# Designing a minibinder against the strand edge of an E. coli Ig-like domain

An arginine in a loop, just ahead of an exposed β-strand, is the landmark of this site on an Ig-like domain-containing protein from Escherichia coli.

Target sequence: ISTVTATINSSSQSQNVTFIADVRTAQIAELVVIKDGSAADGVMANMLRARVTDAFGNALAGQTVSVLAGNSATVASTVTTKPDGTVEISVTSQTAGISAVTASINSSSQSRDVTFIADVRTAKIAELEVIRDNAVADGSTA

Starting binder, 66 residues: SRELMRLRIEANGEPMLVVIAPAGEEMRRIVSAAQGVLDRYAAAGENPPESELLRDLREAVDRARQ

Predicted complex (target, then binder):
């Protein structure tokens, strides 16, 4: 609620004005990483928080934010902002490395990197194969 | 011709160690030693540091090469 006061010749009047948030201009005002470095075990999550506002900075509740994650990480495809205009994004992965997480609404987007570390408890022999060291191209003849 | 073999150890798509050694008894010893280390780490209660696994793997492989 904002008060607007008009004054003329030592007389004044005021009225309260309520600004209504404008969802048509919704934008990702902020995207921050709040937990990083989780194990790539598909269970431990990295976490981000998005904040959605209109063009004037008013928090927008109930807004659907589209989410994508790279490097085979898993996220919900959409999340919905809370009454304060924020929403948490939970990210898991079974692939170690950097995953870019992008939050979007309308034509607005922001992206942040999160890192998943290898879960060494799953380390395994992934390959055991013969390497041939003789080659016909070396010109050997007997 | 001498046959060489490549042993590759990975976790979550991340390469951790590659060992090249002659086929036969030497590589069999290396595989057995490495598997023993991997089995021990698979039983850990929490995710140990990658550097500790790498150190233990390298030591086990070195001893097996003789």

Nothing was assayed, so every structure and binding effect here is a model's prediction. The binder's first strand paired with target Lys124 through Ile131, while its loops and helices gathered around that strand and target Val120 and Arg121. Below, residues belong to the binder unless marked as the target's.

## The paired strand and its flanking helix

The first variant combined Met27→Asn and Leu38→Ile. Met27 had rested on target Leu128, and Leu38 on target Ala123 and Lys124. Honestly, the prediction looked like a step backward. Ile38 kept its partners, but Asn27 made no lasting contact, and Met5 and Arg6 lost some packing, although Arg2 gained a backbone hydrogen bond. Uncovering the target leucine was a plausible cost.

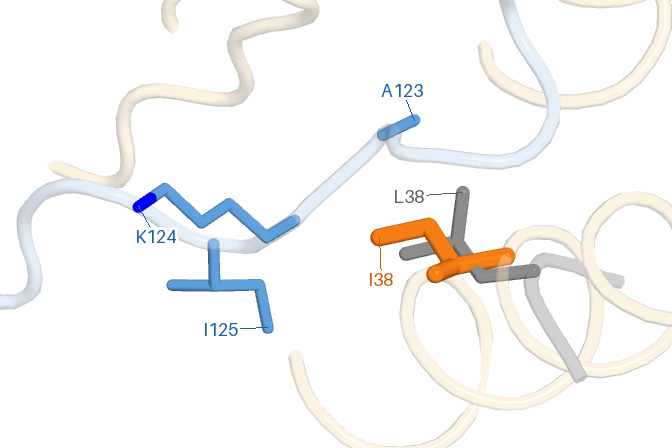
Leu38→Ile beside target Ala123, Lys124 and Ile125, with the old side chain gray, the new one orange and target residues blue. The close-ups each come from a single predicted structure, whose polar contacts are dashed; the text counts only contacts that most of the models share.

Next came Asn12→Asp with Val31→Ala. Asn12, in a loop, had hydrogen-bonded to the backbone of target Ala40, Gln94, Ala96 and Asp119, while helix residue Val31 touched target Leu128. This binder was a weaker predicted hit than the working design. Asp12 bonded only to target Asp119 and Thr122, and Ala31 hardly reached the target. A negative charge probably sat poorly among backbone carbonyls.

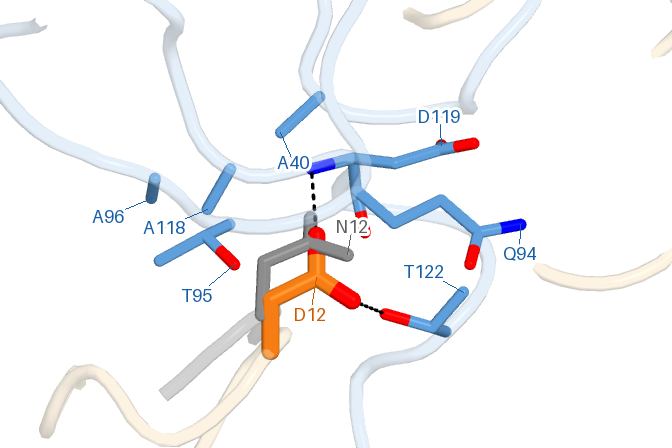
Asn12→Asp among target Ala40, Gln94, Asp119 and Thr122.

Leu4→Phe and Ile9→Asp changed the first strand, where Leu4 shared a backbone hydrogen bond with target Ile131 and Ile9 lay against target Ile125. Adding them was expected to make binding far weaker. No reliable bound structure emerged. Aspartate, a poor strand former placed beside a hydrophobic partner, seemed the likelier culprit.

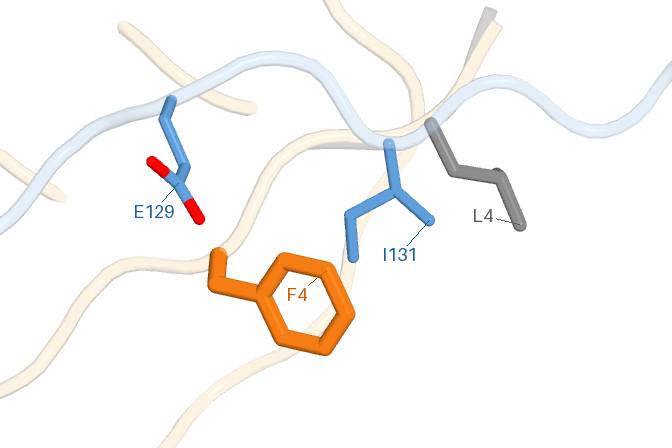
Leu4→Phe overlaid on the earlier design's pose, near target Glu129 and Ile131.

Ile9→Thr and Leu38→Val shortened the side chains meeting target Ile125 and target Ala123 and Lys124, respectively. Introducing them kept predicted affinity about level, and neither was retained. Both held their partners, while smaller contacts shifted nearby. Threonine's β-branched shape probably let it stand in for isoleucine.

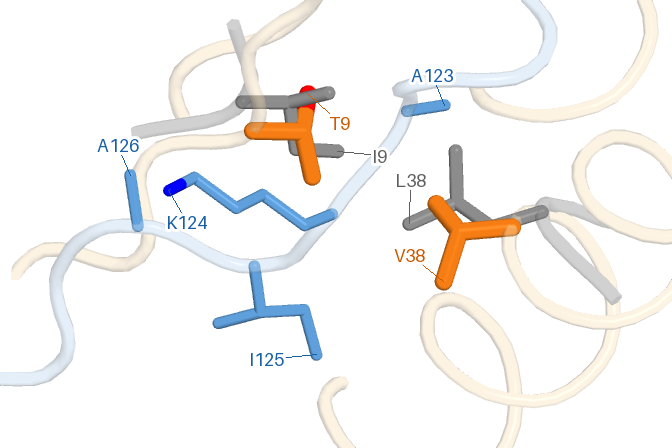
Leu38→Val and Ile9→Thr along target Ala123 through Ala126.

Arg8→Lys came with Ala42→Pro. Arg8 had paired with the target strand and salt-bridged to target Glu127, while Ala42 grazed target Arg121. Together they weakened modelled binding. Lys8 preserved the arginine's interactions, but Asn12 lost its hold on target Gln94, Thr95 and Ala96. Proline may have distorted the first helix, though its effect was not isolated.

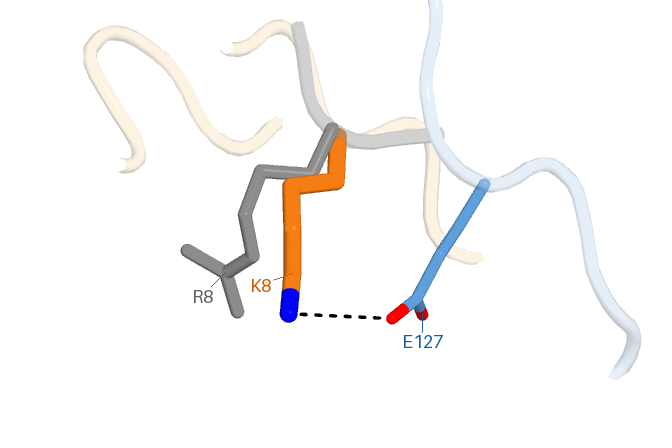
Arg8→Lys opposite target Glu127.

## The hairpin turn and its neighbours

Asn12→Ser and Gly13→Ser altered the turn between the binder's strands. Asn12 had reached between target Ala40, Gln94 and Asp119, whereas Gly13 had no steady partner. Honestly, this looked like an improvement in the model, and it became the working design. Ser12 kept hydrogen bonds to target Ala96 and Asp119 and nestled against target Ala96 and Ala118. Ser13 only brushed target Thr95, and Glu50 gained contact with target Ala118. A smaller polar residue at 12 may have fitted the gap better.

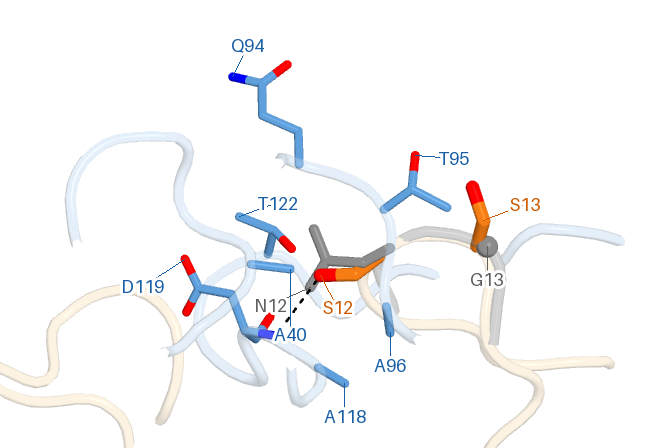
Asn12→Ser and Gly13→Ser near target Thr95, Ala96, Ala118 and Asp119.

Ser12→Lys replaced that serine between target Ala96 and Asp119, and Ala44→Arg replaced a loop residue touching target Arg121. This binder was a far weaker predicted hit than the working design. It could not be placed with confidence. Lysine may have overfilled the gap, and Arg44 may have repelled the target arginine.

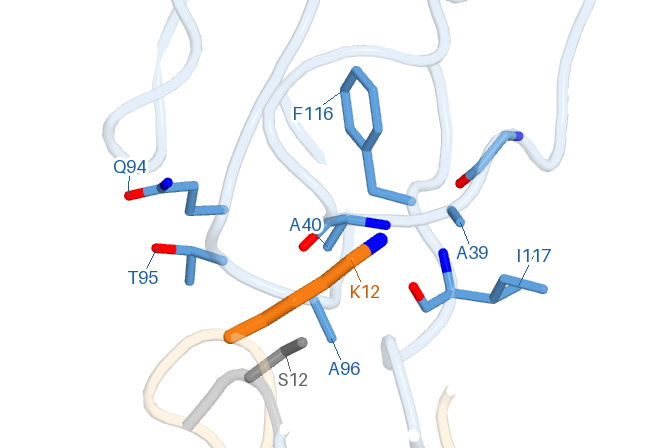
Ser12→Lys overlaid on the earlier design's pose, among target Ala40, Gln94, Ala96 and Ile117.

Ser12→Ile was paired with Glu14→Val on the second strand; both original residues touched target Ala96. Adding these changes was expected to weaken binding sharply. Ile12 lost the serine's hydrogen bonds and met only target Thr122, while Val14 lay against target Ala118. Hydrophobic contact apparently could not replace the turn's polar anchoring.

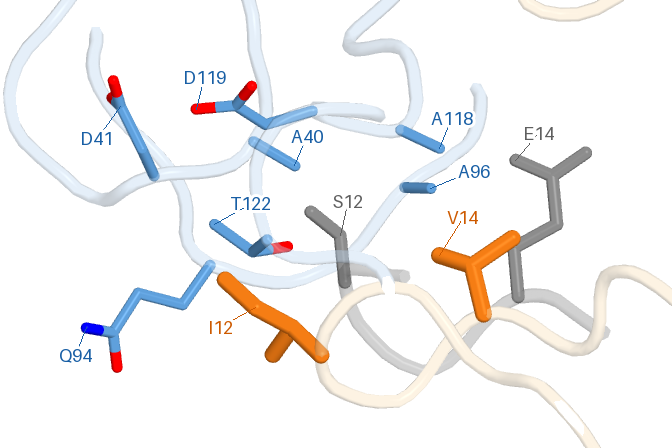
Ser12→Ile and Glu14→Val near target Ala96, Ala118, Asp119 and Thr122.

Glu10→Asp came with Val31→Ala. Glu10 had a backbone bond to target Lys124 and leaned on target Ala126, while Val31 met target Leu128. Introducing the pair left computed affinity about the same, so the working design stayed. Asp10 kept both interactions, and Ala31 again fell short. That suggested Asp12 had been the main liability when Val31→Ala appeared earlier.

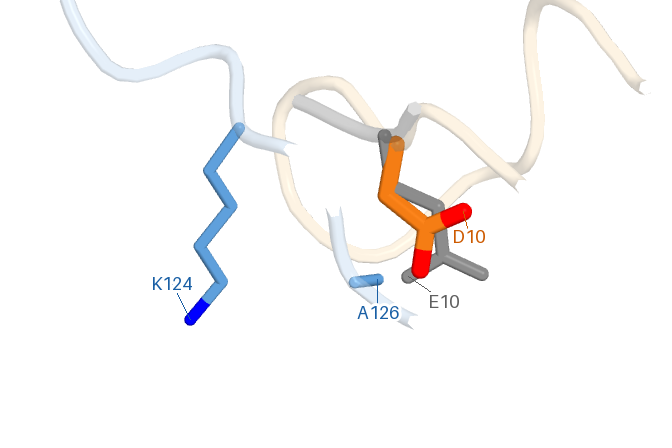
Glu10→Asp beside target Lys124 and Ala126.

Ala11→Tyr and Glu14→Thr flanked the turn, at residues touching target Ala123 and Ala96, respectively. They greatly weakened predicted binding. Tyr11 added contacts with target Ala118 and Val120, but Thr14 disengaged and Ser12 lost its backbone bond to target Ala96. The ring may have pushed the turn out of place despite touching more surface.

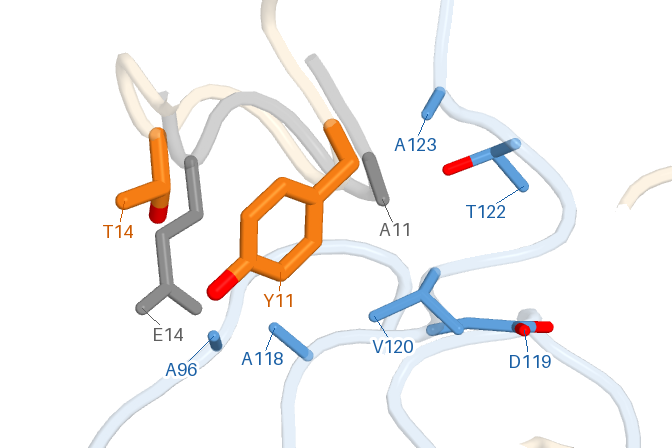
Ala11→Tyr and Glu14→Thr around target Ala96, Ala118, Val120 and Ala123.

## The target's Val120 loop and the strand's side chains

Gln35→Met changed a residue skimming target Ile125, and Glu50→Asp one resting on target Ala118 and Val120. Honestly, the prediction looked like a wash, and neither was kept. Met35 settled against the isoleucine, while Asp50 scarcely reached the valine. A gain on one helix may have offset a loss on the other, or neither mattered much.

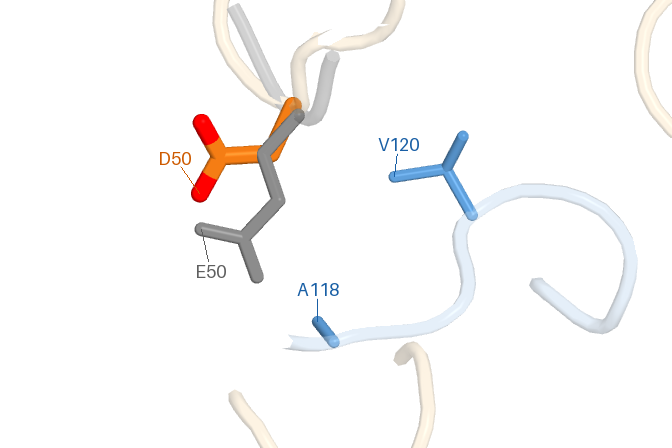
Glu50→Asp near target Ala118 and Val120.

Met5→Tyr came with Pro48→Thr. Met5 had covered target Leu128 through Val130, and loop residue Pro48 target Val120 and Arg121. This binder was a weaker computed hit than the working design. Tyr5 kept its partners, but Thr48 only grazed target Val120. Losing proline's packing and rigidity plausibly outweighed new contacts from Arg6 and Tyr41.

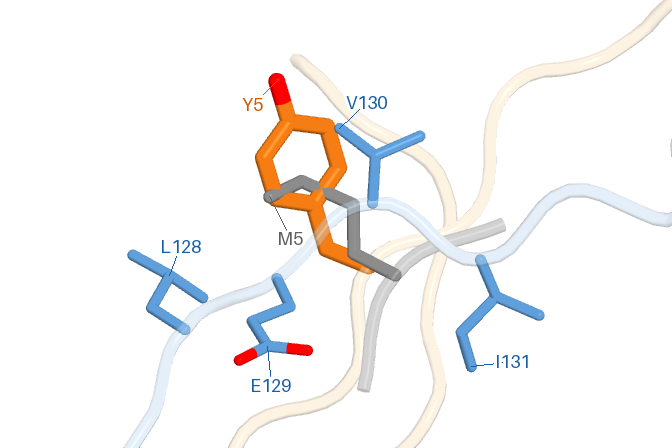
Met5→Tyr along target Leu128 through Ile131.

Arg6→Ile and Glu10→Tyr removed two charges from the first strand. Arg6 had salt-bridged to target Glu127, and Glu10 lay over target Ala126. Adding them was predicted to loosen binding. Backbone pairing and packing survived at both positions, making the missing salt bridge the most visible explanation.

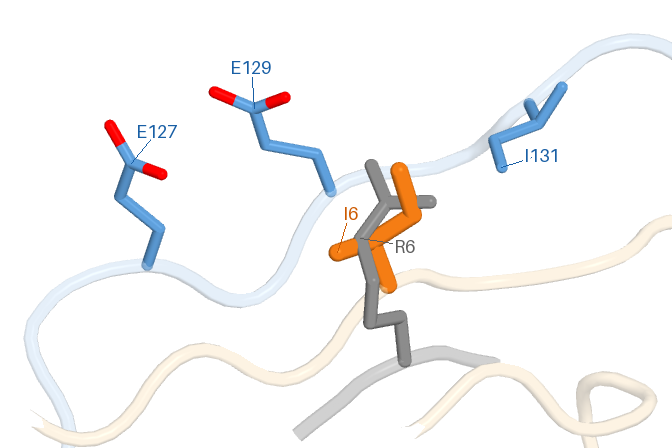
Arg6→Ile near target Glu127, Glu129 and Ile131.

## The helices and hairpin around target Ala123

Gln35→Glu and Leu38→Met sat on the first helix, where Gln35 hardly met target Ile125 and Leu38 covered target Ala123 and Lys124. Introducing them raised predicted affinity, and both were carried forward. Glu35 now pressed against target Ile125 as Ile9 eased away, and Met38 kept the leucine's partners. Methionine's flexibility or an acid near target Lys124 may have helped, although no new salt bridge appeared.

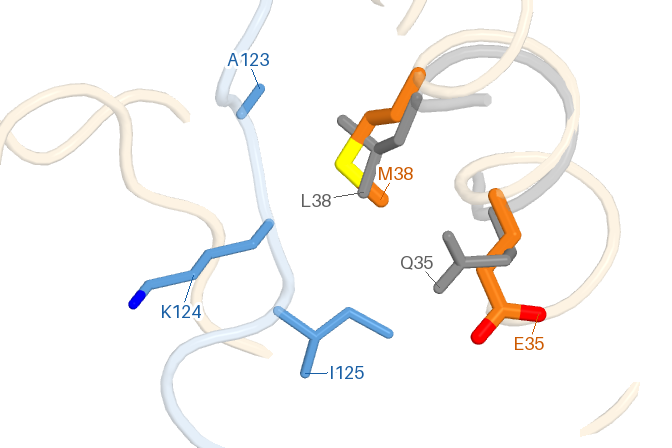
Leu38→Met and Gln35→Glu beside target Ala123, Lys124 and Ile125.

Glu14→Lys and Val18→Thr changed the second strand. Glu14 by then touched target Ala96 and Ala118, while Val18 had no stable target contact. The pair strengthened modelled binding and joined the working design. Lys14 touched only target Ala96, and Thr18 stayed out of the interface, so the contacts did not explain the gain.

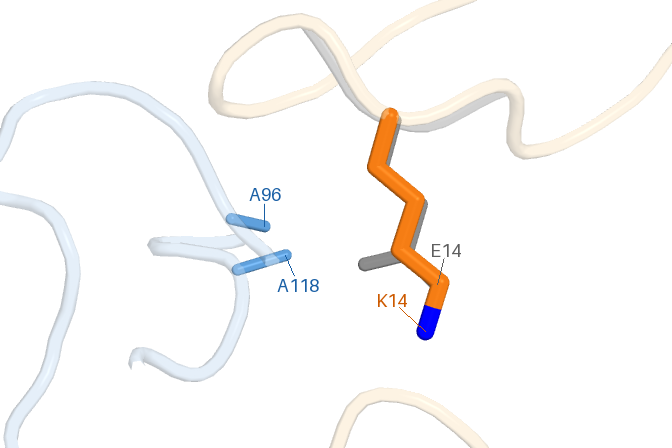
Glu14→Lys near target Ala96 and Ala118.

Arg6→Met replaced the salt-bridge partner of target Glu127, and Ile9→Glu a residue now only skimming target Ala123 through Ala126. Honestly, the prediction looked like a long step backward. The model found no convincing complex. Both acids tried at position 9 had now accompanied that result, hinting that charge there disturbed the fold or the interface.

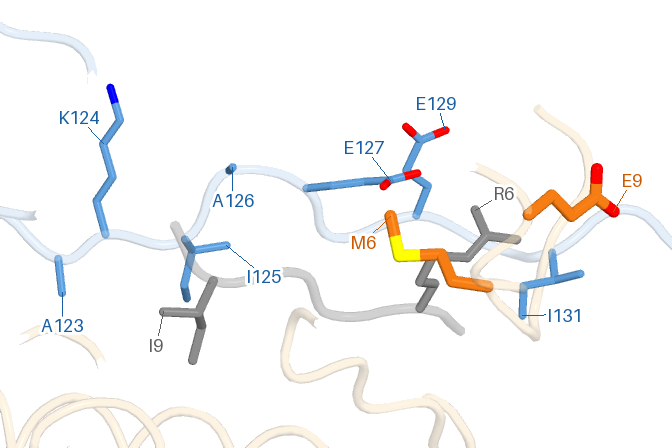
Arg6→Met and Ile9→Glu overlaid on the earlier design's pose, near target Ile125, Glu127 and Glu129.

Ser12→His came with Tyr41→Asn. Ser12 had hydrogen-bonded to target Ala40, Ala96 and Asp119, while Tyr41 brushed target Val120 and Arg121. This binder was a much weaker predicted hit than the working design. Of those bonds, His12 kept only the one to target Asp119, though Asn41 gained one to the backbone of target Val120. Bulk at 12 again seemed the likely problem.

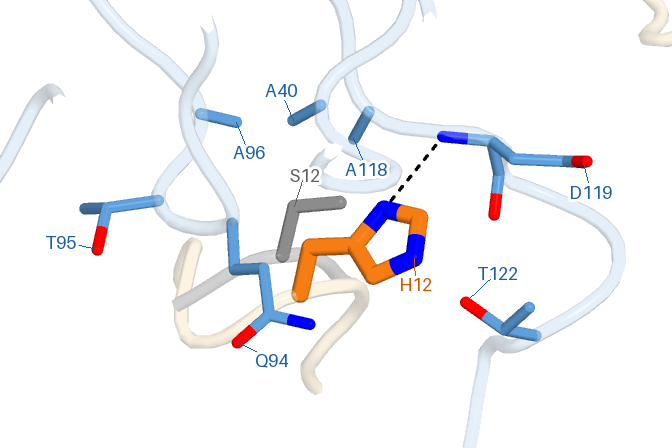
Ser12→His among target Ala40, Ala96, Ala118 and Asp119.

Arg6→Phe and Ala11→Glu replaced residues that bridged to target Glu127 and rested on target Ala123, respectively. Adding them was expected to make binding far weaker. Phe6 lay across target Glu127, Glu129 and Ile131 without a salt bridge, and Glu11 reached target Ala118, Val120 and Ala123. Losing a charge pair and placing an acid on nonpolar surface could both have hurt.

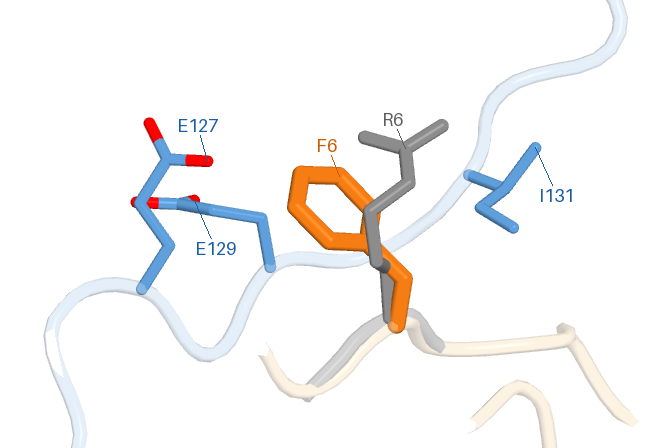
Arg6→Phe beside target Glu127, Glu129 and Ile131.

Ala42→Gly and Leu53→Glu affected one helix each. Ala42 had grazed target Arg121, and Leu53 had sat against target Val120. Introducing them lowered computed affinity steeply. No trustworthy bound arrangement remained. Glutamate probably disrupted the hydrophobic seat for the valine, and glycine may have loosened its own helix.

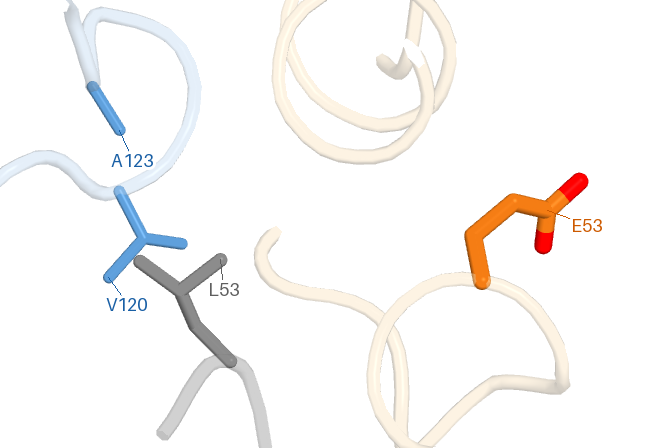
Leu53→Glu overlaid on the earlier design's pose, near target Val120 and Ala123.

## The whole interface

The best design carried Asn12→Ser, Gly13→Ser, Glu14→Lys, Val18→Thr, Gln35→Glu and Leu38→Met. It was predicted to bind far better than the start, with a confidently modelled interface.

Final sequence: SRELMRLRIEASSKPMLTVIAPAGEEMRRIVSAAEGVMDRYAAAGENPPESELLRDLREAVDRARQ

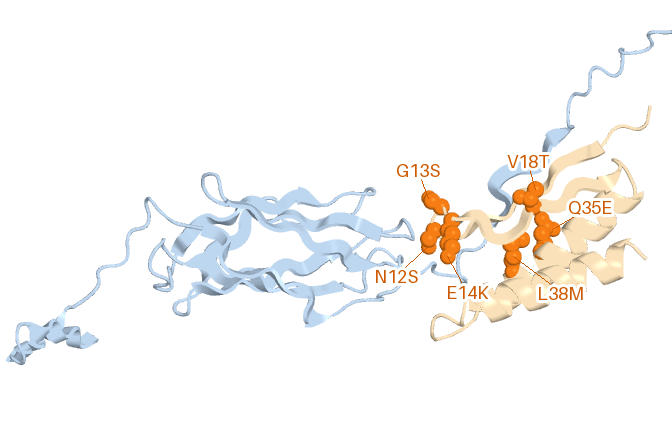
The final complex, with the target pale blue, the binder pale orange and side chains that differ from the start as orange spheres.

Because changes came in pairs, preferences at single positions remained inferences. The predictions favored a strand paired to the target through the backbones of residues 4, 6, 8 and 10, with arginines at 6 and 8 facing target Glu127 and an uncharged, β-branched residue at 9. Near the turn they favored small side chains, alanine at 11 and a hydrogen-bonding serine at 12. They also favored hydrophobic cover: Met5, Leu7 and Met27 around target Leu128, Pro48 and Leu53 around target Val120, and Met38, alongside Glu35, over target Ala123 through Ile125.

The things to avoid, by these predictions, were bulk or charge at 11 and 12, acids at 9 or 53, helix breakers at 42, polar replacements for Met27 or Pro48, and giving up the Arg6 salt bridge.